# Fitting a nanobody to an algal prefoldin subunit

The target is prefoldin subunit 1 from Chlorellaceae, a family of green algae. The site is a largely helical surface that mixes hydrophobic and charged side chains.

Target sequence: MAEEEKRQIARTLKQEYDEKQARLRNLEQQKRAVEASLRRAAFTAAQLDEMPEDVRTYRAVGKAYFLQPKSAIMGHLEEAVRGSDGELKKLSSSREALAKAADSLRGELTEVVASLRRG

The binder is a 126-residue nanobody, which starts as: QVQLVESGGGLVQPGGSLRLSCAASGSLFSLVSMGWYRQAPGKQRELVAHISSGGSTKYADSVKGRFTISRDNAKNTVYLQMNSLKPEDTAVYYCNEQLQVKFRALGRSITVNLSWGQGTQVTVSS

A model of the two together, with the target as the first chain:
């Protein structure tokens, strides 16, 4: 294989590695956003649970607020907590898989670069 | 955003004492339960001490009588007083924040791990 072809392979691997690193940063941002949403929903539910059942509660729908029973609000909060917890698990799995793929590319790049230095 | 900040770790001789602190920010501290966990090299992370939002405590058998967990809700801080330290207490100690969300009208509850600290090293060596 010509030395210039090995250099092109290295550039391609570097580009792929950089793209995966960018996706990893994006996944971390998504994880942080979901974590914040989970924390907000969980604390809201915990605070609301301590209030009387007949407390007047409102749900924001777009730019409007609608009166709803505490039980309906708690139902929505349960779905939000379960959904966010599930989403975090999916994001963590995706991050782990992507990090493994990026590490494999780094290994391949290291080998190609080492080959160029030997030859 | 730092959520849990541990401090107070260090190097100490056997029989010595250390006090770990974990300051929580951006949370409703009075609603959460807090725990200290530790992980020694090559071992799984294990519970050391736990304190509920109401102040009830629980300890690992290996630390009972030597360690005391406490909380100061005004300062959003949990403490671990470690006395009579042994070489086997050497580990990274992590602070953990949990919230049990009770849906009482639905008869269900969900326990959520909200945050972990980055850990503080405790080394007990002569």
């Amino acid at each position: 294989m010509a030395e210039e072809e090995k250099r092109q392979i290295a550039r391609t691997l570097k580009q792929e590695y950089d793209e995966k690193q960018a996706r990893l940063r994006n996944l971390e941002q998504q994880k942080r956003a979901v974590e914040a949403s989970l924390r907000r929903a969980a604390f809201t539910a915990a605070q609301l649970d301590e209030m009387p059942e007949d407390v007047r509660t409102y749900r924001a729908v777009g730019k409007a607020y609608f009166l709803q029973p505490k039980s309906a609000i708690m139902g929505h909060l349960e779905e939000a907590v379960r959904g966010s917890d599930g989403e975090l698990k999916k994001l963590s799995s995706s991050r782990e898989a992507l990090a493994k793929a990026a590490d494999s590319l780094r290994g391949e790049l290291t080998e190609v670069v080492a080959s160029l230095r030997r030859g | 955003q730092v959520q849990l900040v541990e401090s107070g770790g260090g190097l100490v001789q056997p029989g010595g004492s250390l006090r770990l602190s974990c300051a929580a920010s951006g949370s409703l501290f009075s609603l959460v339960s807090m725990g200290w966990y530790r992980q020694a090299p090559g071992k799984q992370r294990e519970l050391v001490a736990h304190i509920s939002s109401g102040g009830s405590t629980k300890y690992a058998d290996s630390v009972k009588g030597r360690f005391t967990i406490s909380r100061d809700n005004a300062k959003n801080t949990v403490y671990l007083q470690m006395n009579s330290l042994k070489p086997e207490d050497t580990a990274v100690y992590y602070c953990n924040e949990q919230l049990q969300v009770k849906f009482r009208a639905l008869g269900r509850s969900i326990t959520v791990n909200l945050s972990w600290g980055q850990g503080t090293q405790v080394t007990v060596s002569s």

Every structure and every effect on binding described here is computed, not measured. Residues are numbered sequentially along each chain, not by an antibody scheme.

At the start, the binder's CDR1 loop rests on target Phe43, while its long CDR3 loop covers a stretch from target Leu38 to Asp49 and another from Met74 to Arg82. Each design mutates the best one so far, the incumbent, and its mutations carry forward only if it takes over.

## 1. Ser115 to Pro

Binder Ser115, in CDR3, hydrogen-bonds to target Arg39. The predicted effect of proline on affinity is detrimental.

The variant has no reliable pose to inspect. Proline removes the hydroxyl and constrains the backbone, which may distort this end of the loop.

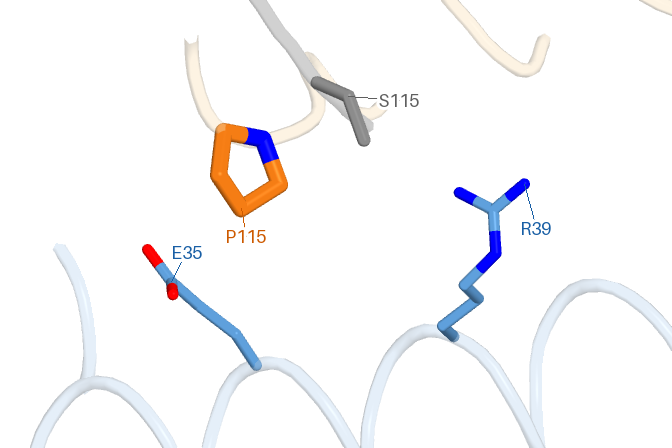
Binder Ser115 to Pro, with the old side chain gray, the new one orange, and target Glu35 and Arg39 blue. The close-ups each come from a single predicted structure, whose polar contacts are dashed; a bond that most other predictions lack is treated as absent in the text.

## 2. Leu28 to Thr, Leu99 to Asp

Both binder leucines lie against target Phe43, and Leu99, in CDR3, also covers Ala42 and Ala46. This variant is predicted to bind about as tightly as the incumbent, which stays.

Thr28 only grazes target Arg39, and Asp99 target Ala42. The binder shifts, losing packing on Phe43, but its Val101 and Phe103 reach target Val81 and its Arg104 gains a backbone hydrogen bond to target Asp49. These gains may offset the losses.

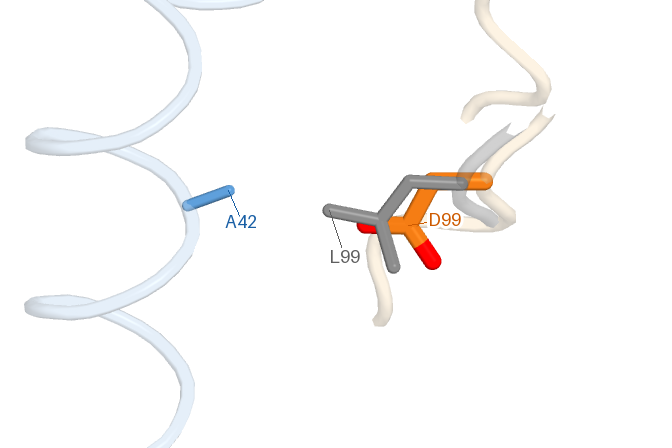
Binder Leu99 to Asp beside target Ala42, with the old binder laid onto the new pose.

## 3. Leu28 to Asp

Binder Leu28, in CDR1, leans on target Phe43. With aspartate in its place, binding is expected to be maintained, and the incumbent stays.

Asp28 hardly meets the ring, so the leucine's hydrophobic contact seems to contribute little.

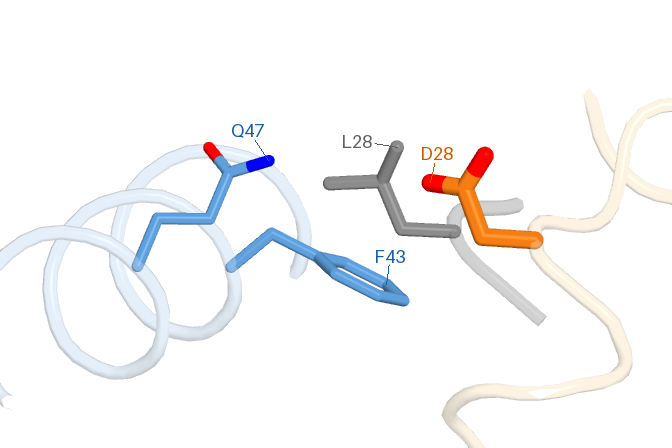
Binder Leu28 to Asp near target Phe43 and Gln47.

## 4. Leu99 to Thr

Binder Leu99 spans target Ala42, Phe43 and Ala46. Shortening it to threonine is modelled as binding-neutral and is not kept.

Thr99 makes no lasting contact, and binder Leu114 leaves Phe43. In possible compensation, binder Arg104 gains a backbone hydrogen bond to target Asp49, and binder Arg108 settles against target Glu78.

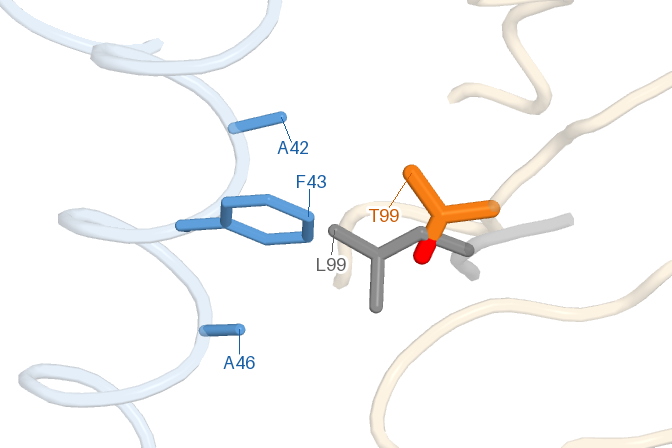
Binder Leu99 to Thr with target Ala42, Phe43 and Ala46.

## 5. Arg104 to Tyr, Val112 to Thr, Ser115 to Ala

In CDR3, Arg104 forms a salt bridge with target Asp49, Val112 touches target Leu38, and Ser115 bonds to target Arg39. In the prediction, the variant looks like neither a better nor a worse binder than the incumbent, which remains.

In a shifted pose, Tyr104 lies on Asp49 without the charge pairing, Thr112 hydrogen-bonds to target Asp85, and Ala115 has no stable partner. The original polar contacts appear replaceable, at least in this combination.

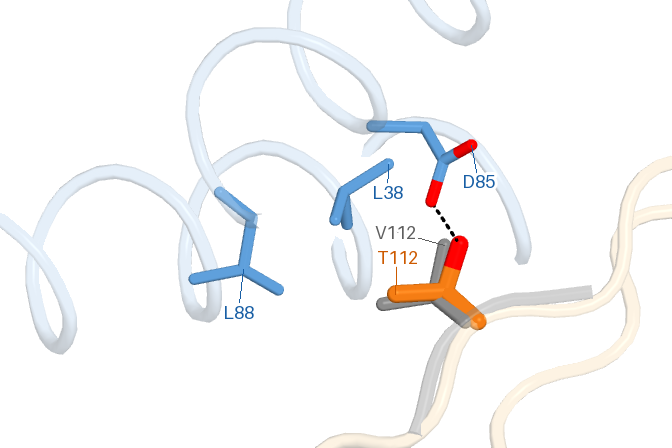
Binder Val112 to Thr near target Leu38, Asp85 and Leu88, with the old binder laid onto the new pose.

## 6. Phe103 to Tyr

Binder Phe103, in CDR3, nestles among target Ala45, Met74, Leu77 and Glu78. Predicted binding after the change to tyrosine is reduced.

No dependable pose emerges. The only addition is a hydroxyl, which may be too bulky or too polar for this mostly hydrophobic patch.

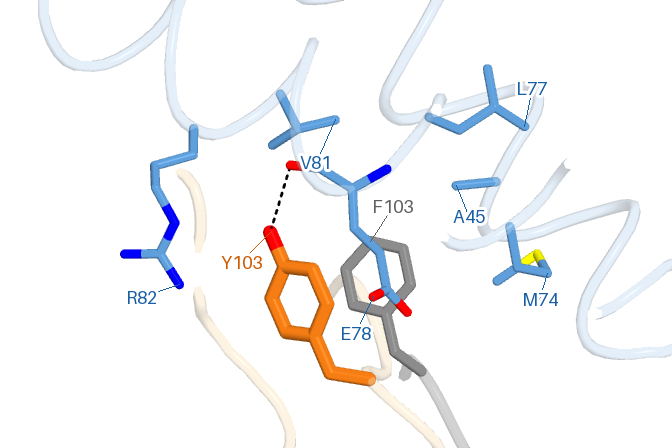
Binder Phe103 to Tyr among target Ala45, Met74, Leu77, Glu78 and Val81.

## 7. Leu99 to Tyr, Val101 to Met

Both CDR3 residues touch target Ala42, with Leu99 also on Phe43 and Ala46. The computed effect of enlarging the pair is detrimental to affinity.

The binder cannot be placed with confidence. Small target alanines let a loop approach closely, so extra bulk may hold it away, though neither mutation can be blamed alone.

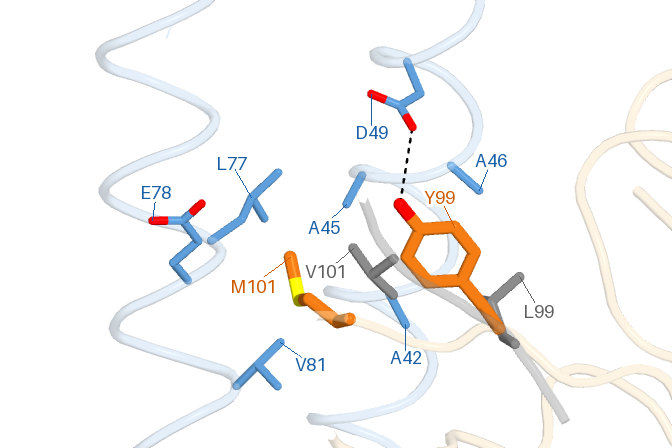
Binder Leu99 to Tyr and Val101 to Met near target Ala42, Ala45, Ala46 and Val81.

## 8. Ser33 to Gly

Binder Ser33, in CDR1, has no regular contact with the target. The glycine variant is predicted to bind more tightly than the incumbent and replaces it.

Gly33 makes no steady contact either, but the pose moves. Binder Leu99 gains target Leu38, binder Phe103 gains target Val81, and binder Ala105 reaches target Ser71, while binder Val32, Leu99 and Leu114 leave target Phe43. The benefit is probably indirect, with a small, flexible glycine letting the loops settle differently.

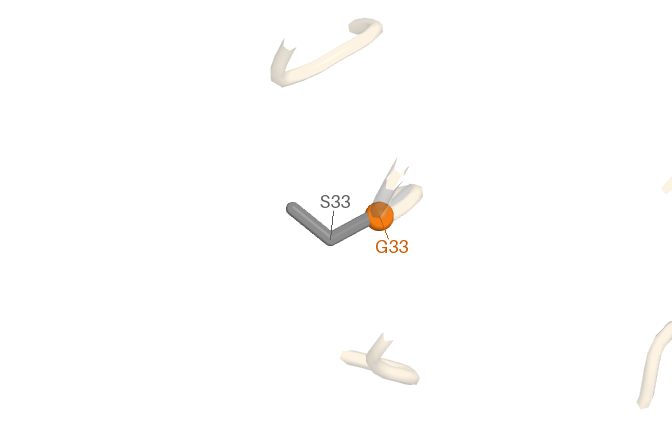
Binder Ser33 to Gly, with the old binder laid onto the new pose and no target residue close enough to draw.

## 9. Leu31 to Tyr, Arg108 to His, Ile110 to Trp

In the Gly33 incumbent, binder Leu31 has no steady partner. Binder Arg108 forms a salt bridge with target Glu78 near the like charge of target Arg82, and binder Ile110 rests on target Val81 and Arg82. With all three mutations applied, binding is expected to be reduced.

Yet Tyr31 reaches target Phe43, and His108 and Trp110 both hydrogen-bond to Glu78. The salt bridge goes, as does the contact between binder Ala105 and target Ser71. Those losses may outweigh the gains, but the contacts give no clear answer.

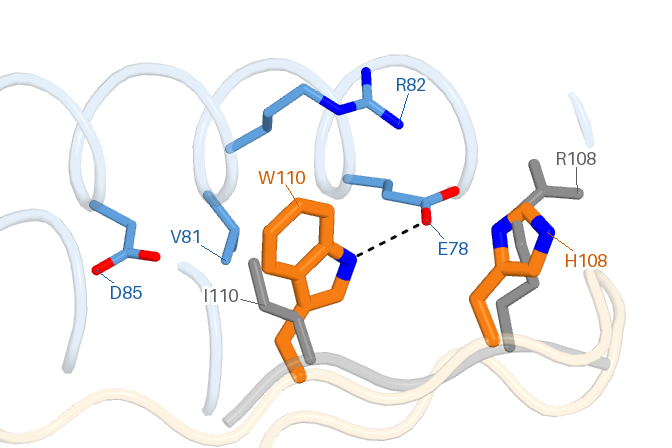
Binder Ile110 to Trp and Arg108 to His with target Glu78, Val81, Arg82 and Asp85.

## 10. Arg104 to Asn, Val112 to Lys, Ser115 to Lys

Binder Arg104 pairs with target Asp49, binder Val112 sits against target Leu38 and Asp85, and binder Ser115 now just brushes target Glu35. Together, these mutations are a large predicted loss for binding.

There is no trustworthy pose. Removing a salt bridge and placing a charge beside Leu38 are both plausible costs, although design 5 tolerates losing that bridge.

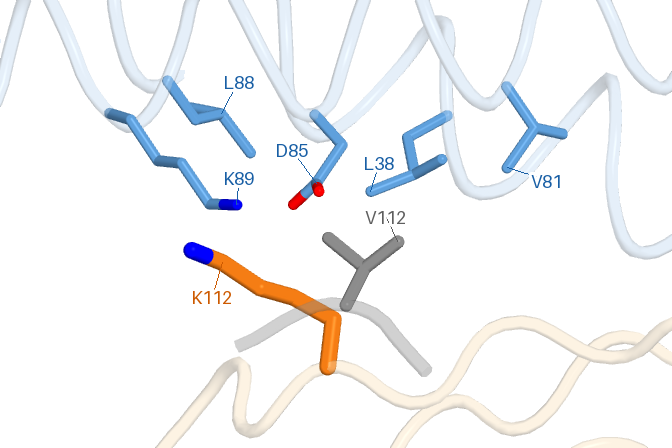
Binder Val112 to Lys near target Leu38, Val81, Asp85, Leu88 and Lys89.

## 11. Lys102 to Val, Phe103 to Leu, Leu106 to Asn

In CDR3, Lys102 skims target Ala45 and Met74, Phe103 presses on target Met74, Leu77, Glu78 and Val81, and Leu106 covers target Ser71, Met74 and Glu78. As modelled, the variant looks like a far worse binder than the incumbent.

Its position on the target is uncertain. Losing the aromatic ring while making position 106 polar probably strips away hydrophobic packing, but the three effects cannot be separated.

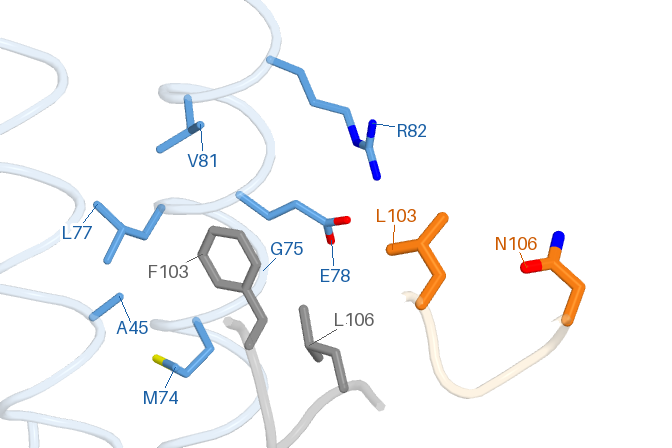
Binder Phe103 to Leu and Leu106 to Asn, laid onto the earlier pose, near target Met74, Leu77, Glu78 and Val81.

## 12. Glu97 to Arg, Leu99 to Glu, Asn113 to Leu

Binder Glu97 forms a salt bridge with target Arg39, binder Leu99 touches target Leu38 and Ala42, and binder Asn113 grazes target Leu88. Computed binding after these CDR3 mutations is reduced.

Arg97 finds no stable partner, while Glu99 and Leu113 only skim target Arg39 and Asp85, respectively. Binder Arg104 also loses its salt bridge to target Asp49, though backbone hydrogen bonds form there. Reversing the charge opposite Arg39 is a likely contributor, but it is not tested alone.

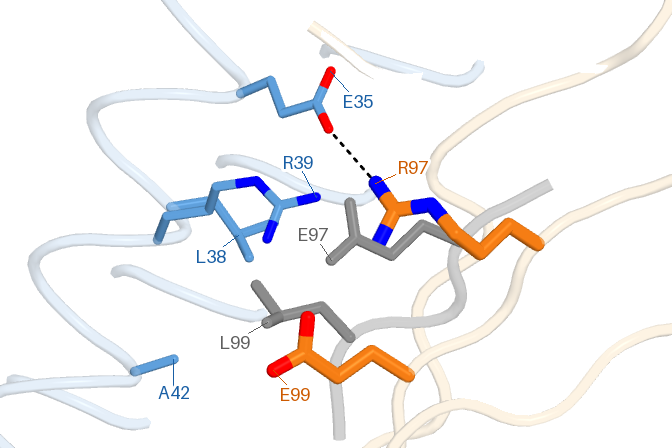
Binder Leu99 to Glu and Glu97 to Arg with target Glu35, Leu38, Arg39 and Ala42.

## 13. Ser115 to Gly

Binder Ser115 makes only glancing contact with target Glu35. The expected effect of glycine on affinity is detrimental.

Gly115 has no steady contact, and the binder slides back onto target Phe43, giving up contacts with target Leu38, Ser71 and Met74. Proline and glycine both fare worse here, whereas alanine is tolerated within design 5, so backbone behaviour may matter more than the hydroxyl.

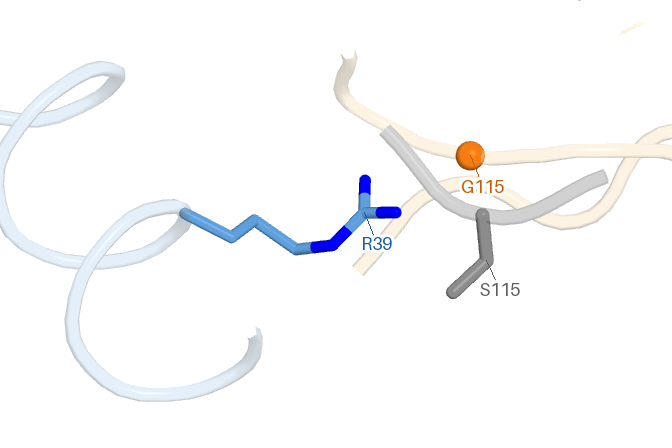
Binder Ser115 to Gly near target Arg39, with the old binder laid onto the new pose.

## 14. Leu31 to Lys, Ala105 to Pro

Leu31 in CDR1 lacks a consistent partner, while Ala105 in CDR3 lies on target Ser71 and Met74. This variant is predicted to bind more tightly than the incumbent, so both mutations join Gly33.

Lys31 just brushes target Phe43, and Pro105 target Glu53. The pose shifts: binder Val32 and Leu99 regain Phe43, with Leu99 leaving target Leu38, binder Val101 moves from target Ala42 to Ala45, and binder Phe103 leaves target Met74. Proline may stiffen CDR3 in a useful shape, though the lysine could also contribute.

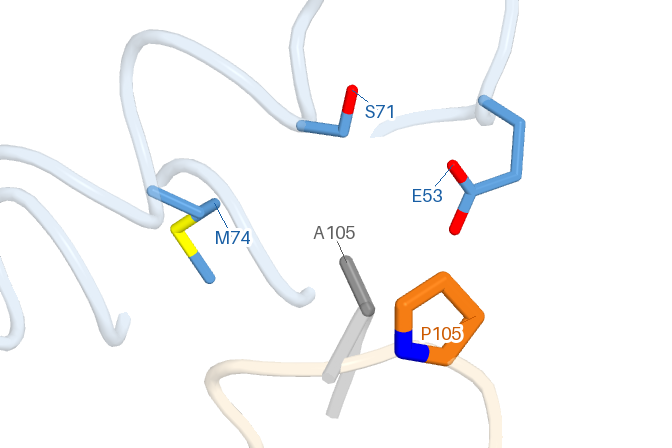
Binder Ala105 to Pro with target Glu53, Ser71 and Met74.

## 15. Phe103 to Ile

Binder Phe103 now contacts target Ala45, Leu77, Glu78 and Val81. Swapping it for isoleucine is a predicted loss for binding.

Ile103 keeps only Glu78, and as the pose shifts, binder Glu97 loses its salt bridge to target Arg39. Hydrophobicity alone seems insufficient, since a short, branched side chain cannot span the patch as a flat ring does.

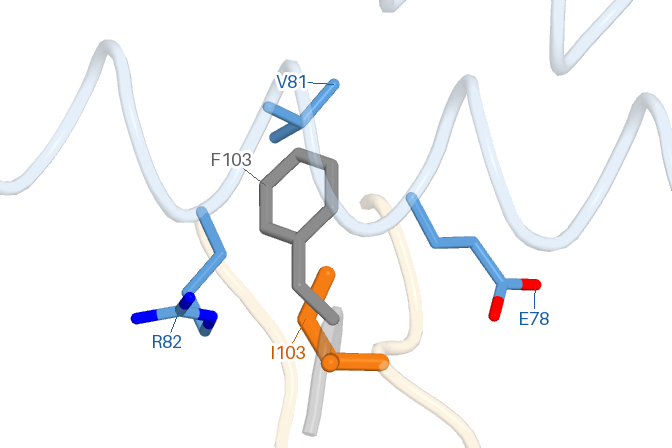
Binder Phe103 to Ile near target Glu78, Val81 and Arg82, with the old binder laid onto the new pose.

## 16. Leu28 to Asp, Lys102 to Arg, Thr111 to Pro

Binder Leu28 rests on target Phe43, binder Lys102 barely reaches target Asp49 and Met74, and binder Thr111 has no lasting contact. In the prediction, the variant looks like a better binder than the incumbent, and all three mutations carry forward.

Arg102 lies against Asp49 and forms a salt bridge, helped perhaps by arginine's longer reach and broad charged end. Asp28 skims target Arg39 and Phe43, and Pro111 has no steady partner. Elsewhere, binder Gln1 hydrogen-bonds to target Arg32 and binder Leu114 meets Arg39. Asp28 is neutral in design 3, which points toward the new bridge, but Pro111 may help by shaping the loop.

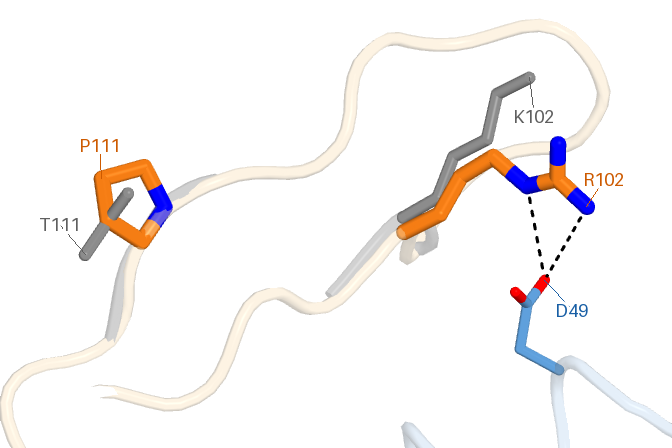
Binder Lys102 to Arg and Thr111 to Pro with target Asp49.

## 17. Arg102 to Lys, Phe103 to Arg

Binder Arg102 holds target Asp49, and binder Phe103 sits among target Ala45, Leu77, Glu78 and Val81. Predicted binding after both mutations is sharply reduced.

No convincing pose results. Earlier incumbents carry Lys102, so the likelier main cost is putting a charged arginine into the ring's hydrophobic seat.

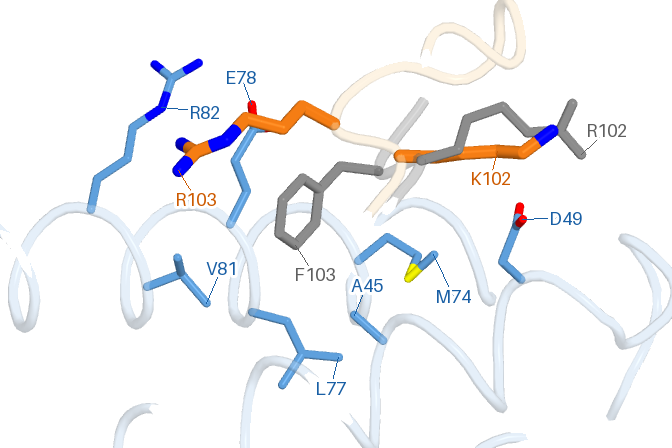
Binder Phe103 to Arg and Arg102 to Lys, laid onto the earlier pose, near target Ala45, Asp49, Leu77, Glu78 and Val81.

## 18. Phe103 to Val, Asn113 to Gln

Binder Phe103 occupies the same patch, while binder Asn113 lightly touches target Leu38. Computed binding after this pair of mutations falls far below the incumbent's.

The pose is unresolved. Valine is probably too small to replace the ring, in line with the isoleucine result, although Gln113 may share the blame.

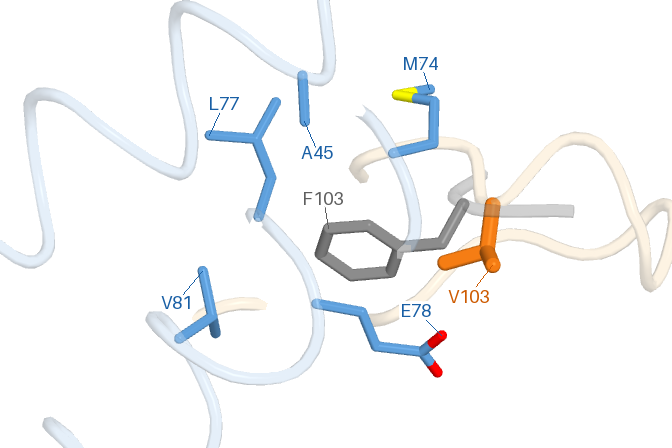
Binder Phe103 to Val, laid onto the earlier pose, among target Ala45, Met74, Leu77, Glu78 and Val81.

## What this target wants

The overall best is design 16, predicted to bind far better than the start. It carries Leu28 to Asp, Leu31 to Lys, Ser33 to Gly, Lys102 to Arg, Ala105 to Pro and Thr111 to Pro, and its interface is modelled with moderate confidence.

Final sequence: QVQLVESGGGLVQPGGSLRLSCAASGSDFSKVGMGWYRQAPGKQRELVAHISSGGSTKYADSVKGRFTISRDNAKNTVYLQMNSLKPEDTAVYYCNEQLQVRFRPLGRSIPVNLSWGQGTQVTVSS

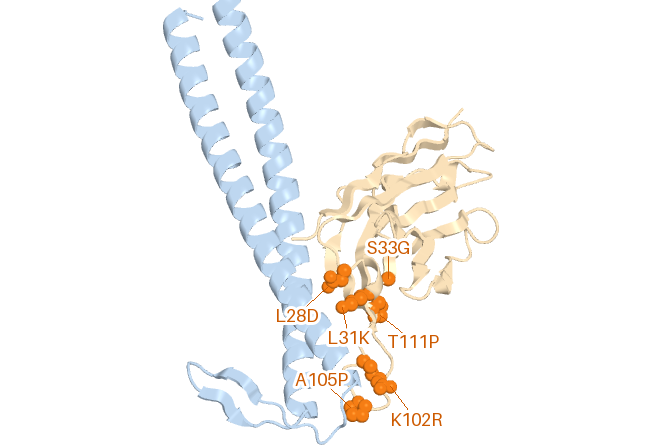
The final complex, with the target pale blue, the binder pale orange, and side chains that differ from the start as orange spheres.

Above all, the predictions favor phenylalanine at binder position 103, against target Ala45, Leu77, Glu78 and Val81. Tyrosine and isoleucine each fare worse, and designs containing leucine, valine or arginine there fare far worse.

Around that ring, they favor complementary charges. In the final model, binder Glu97, Arg102 and Arg104 pair with target Arg39, Asp49 and Glu78, respectively. Modest hydrophobic side chains fill in the rest: binder Leu99 and Val101 over the target's alanines, binder Val112 on target Val81, and binder Val32 and Leu114 on target Phe43. Binder positions 28 and 99 tolerate small polar replacements in the starting design.

Loop shape seems to count too. The predictions favor glycine at binder position 33, and prolines at 105 and 111 arrive in improved designs, though alongside other mutations. They argue against proline or glycine at 115 and, less certainly because the mutations come in groups, against added bulk at 99 and 101, a positive charge at 97, and lysines at 112 and 115.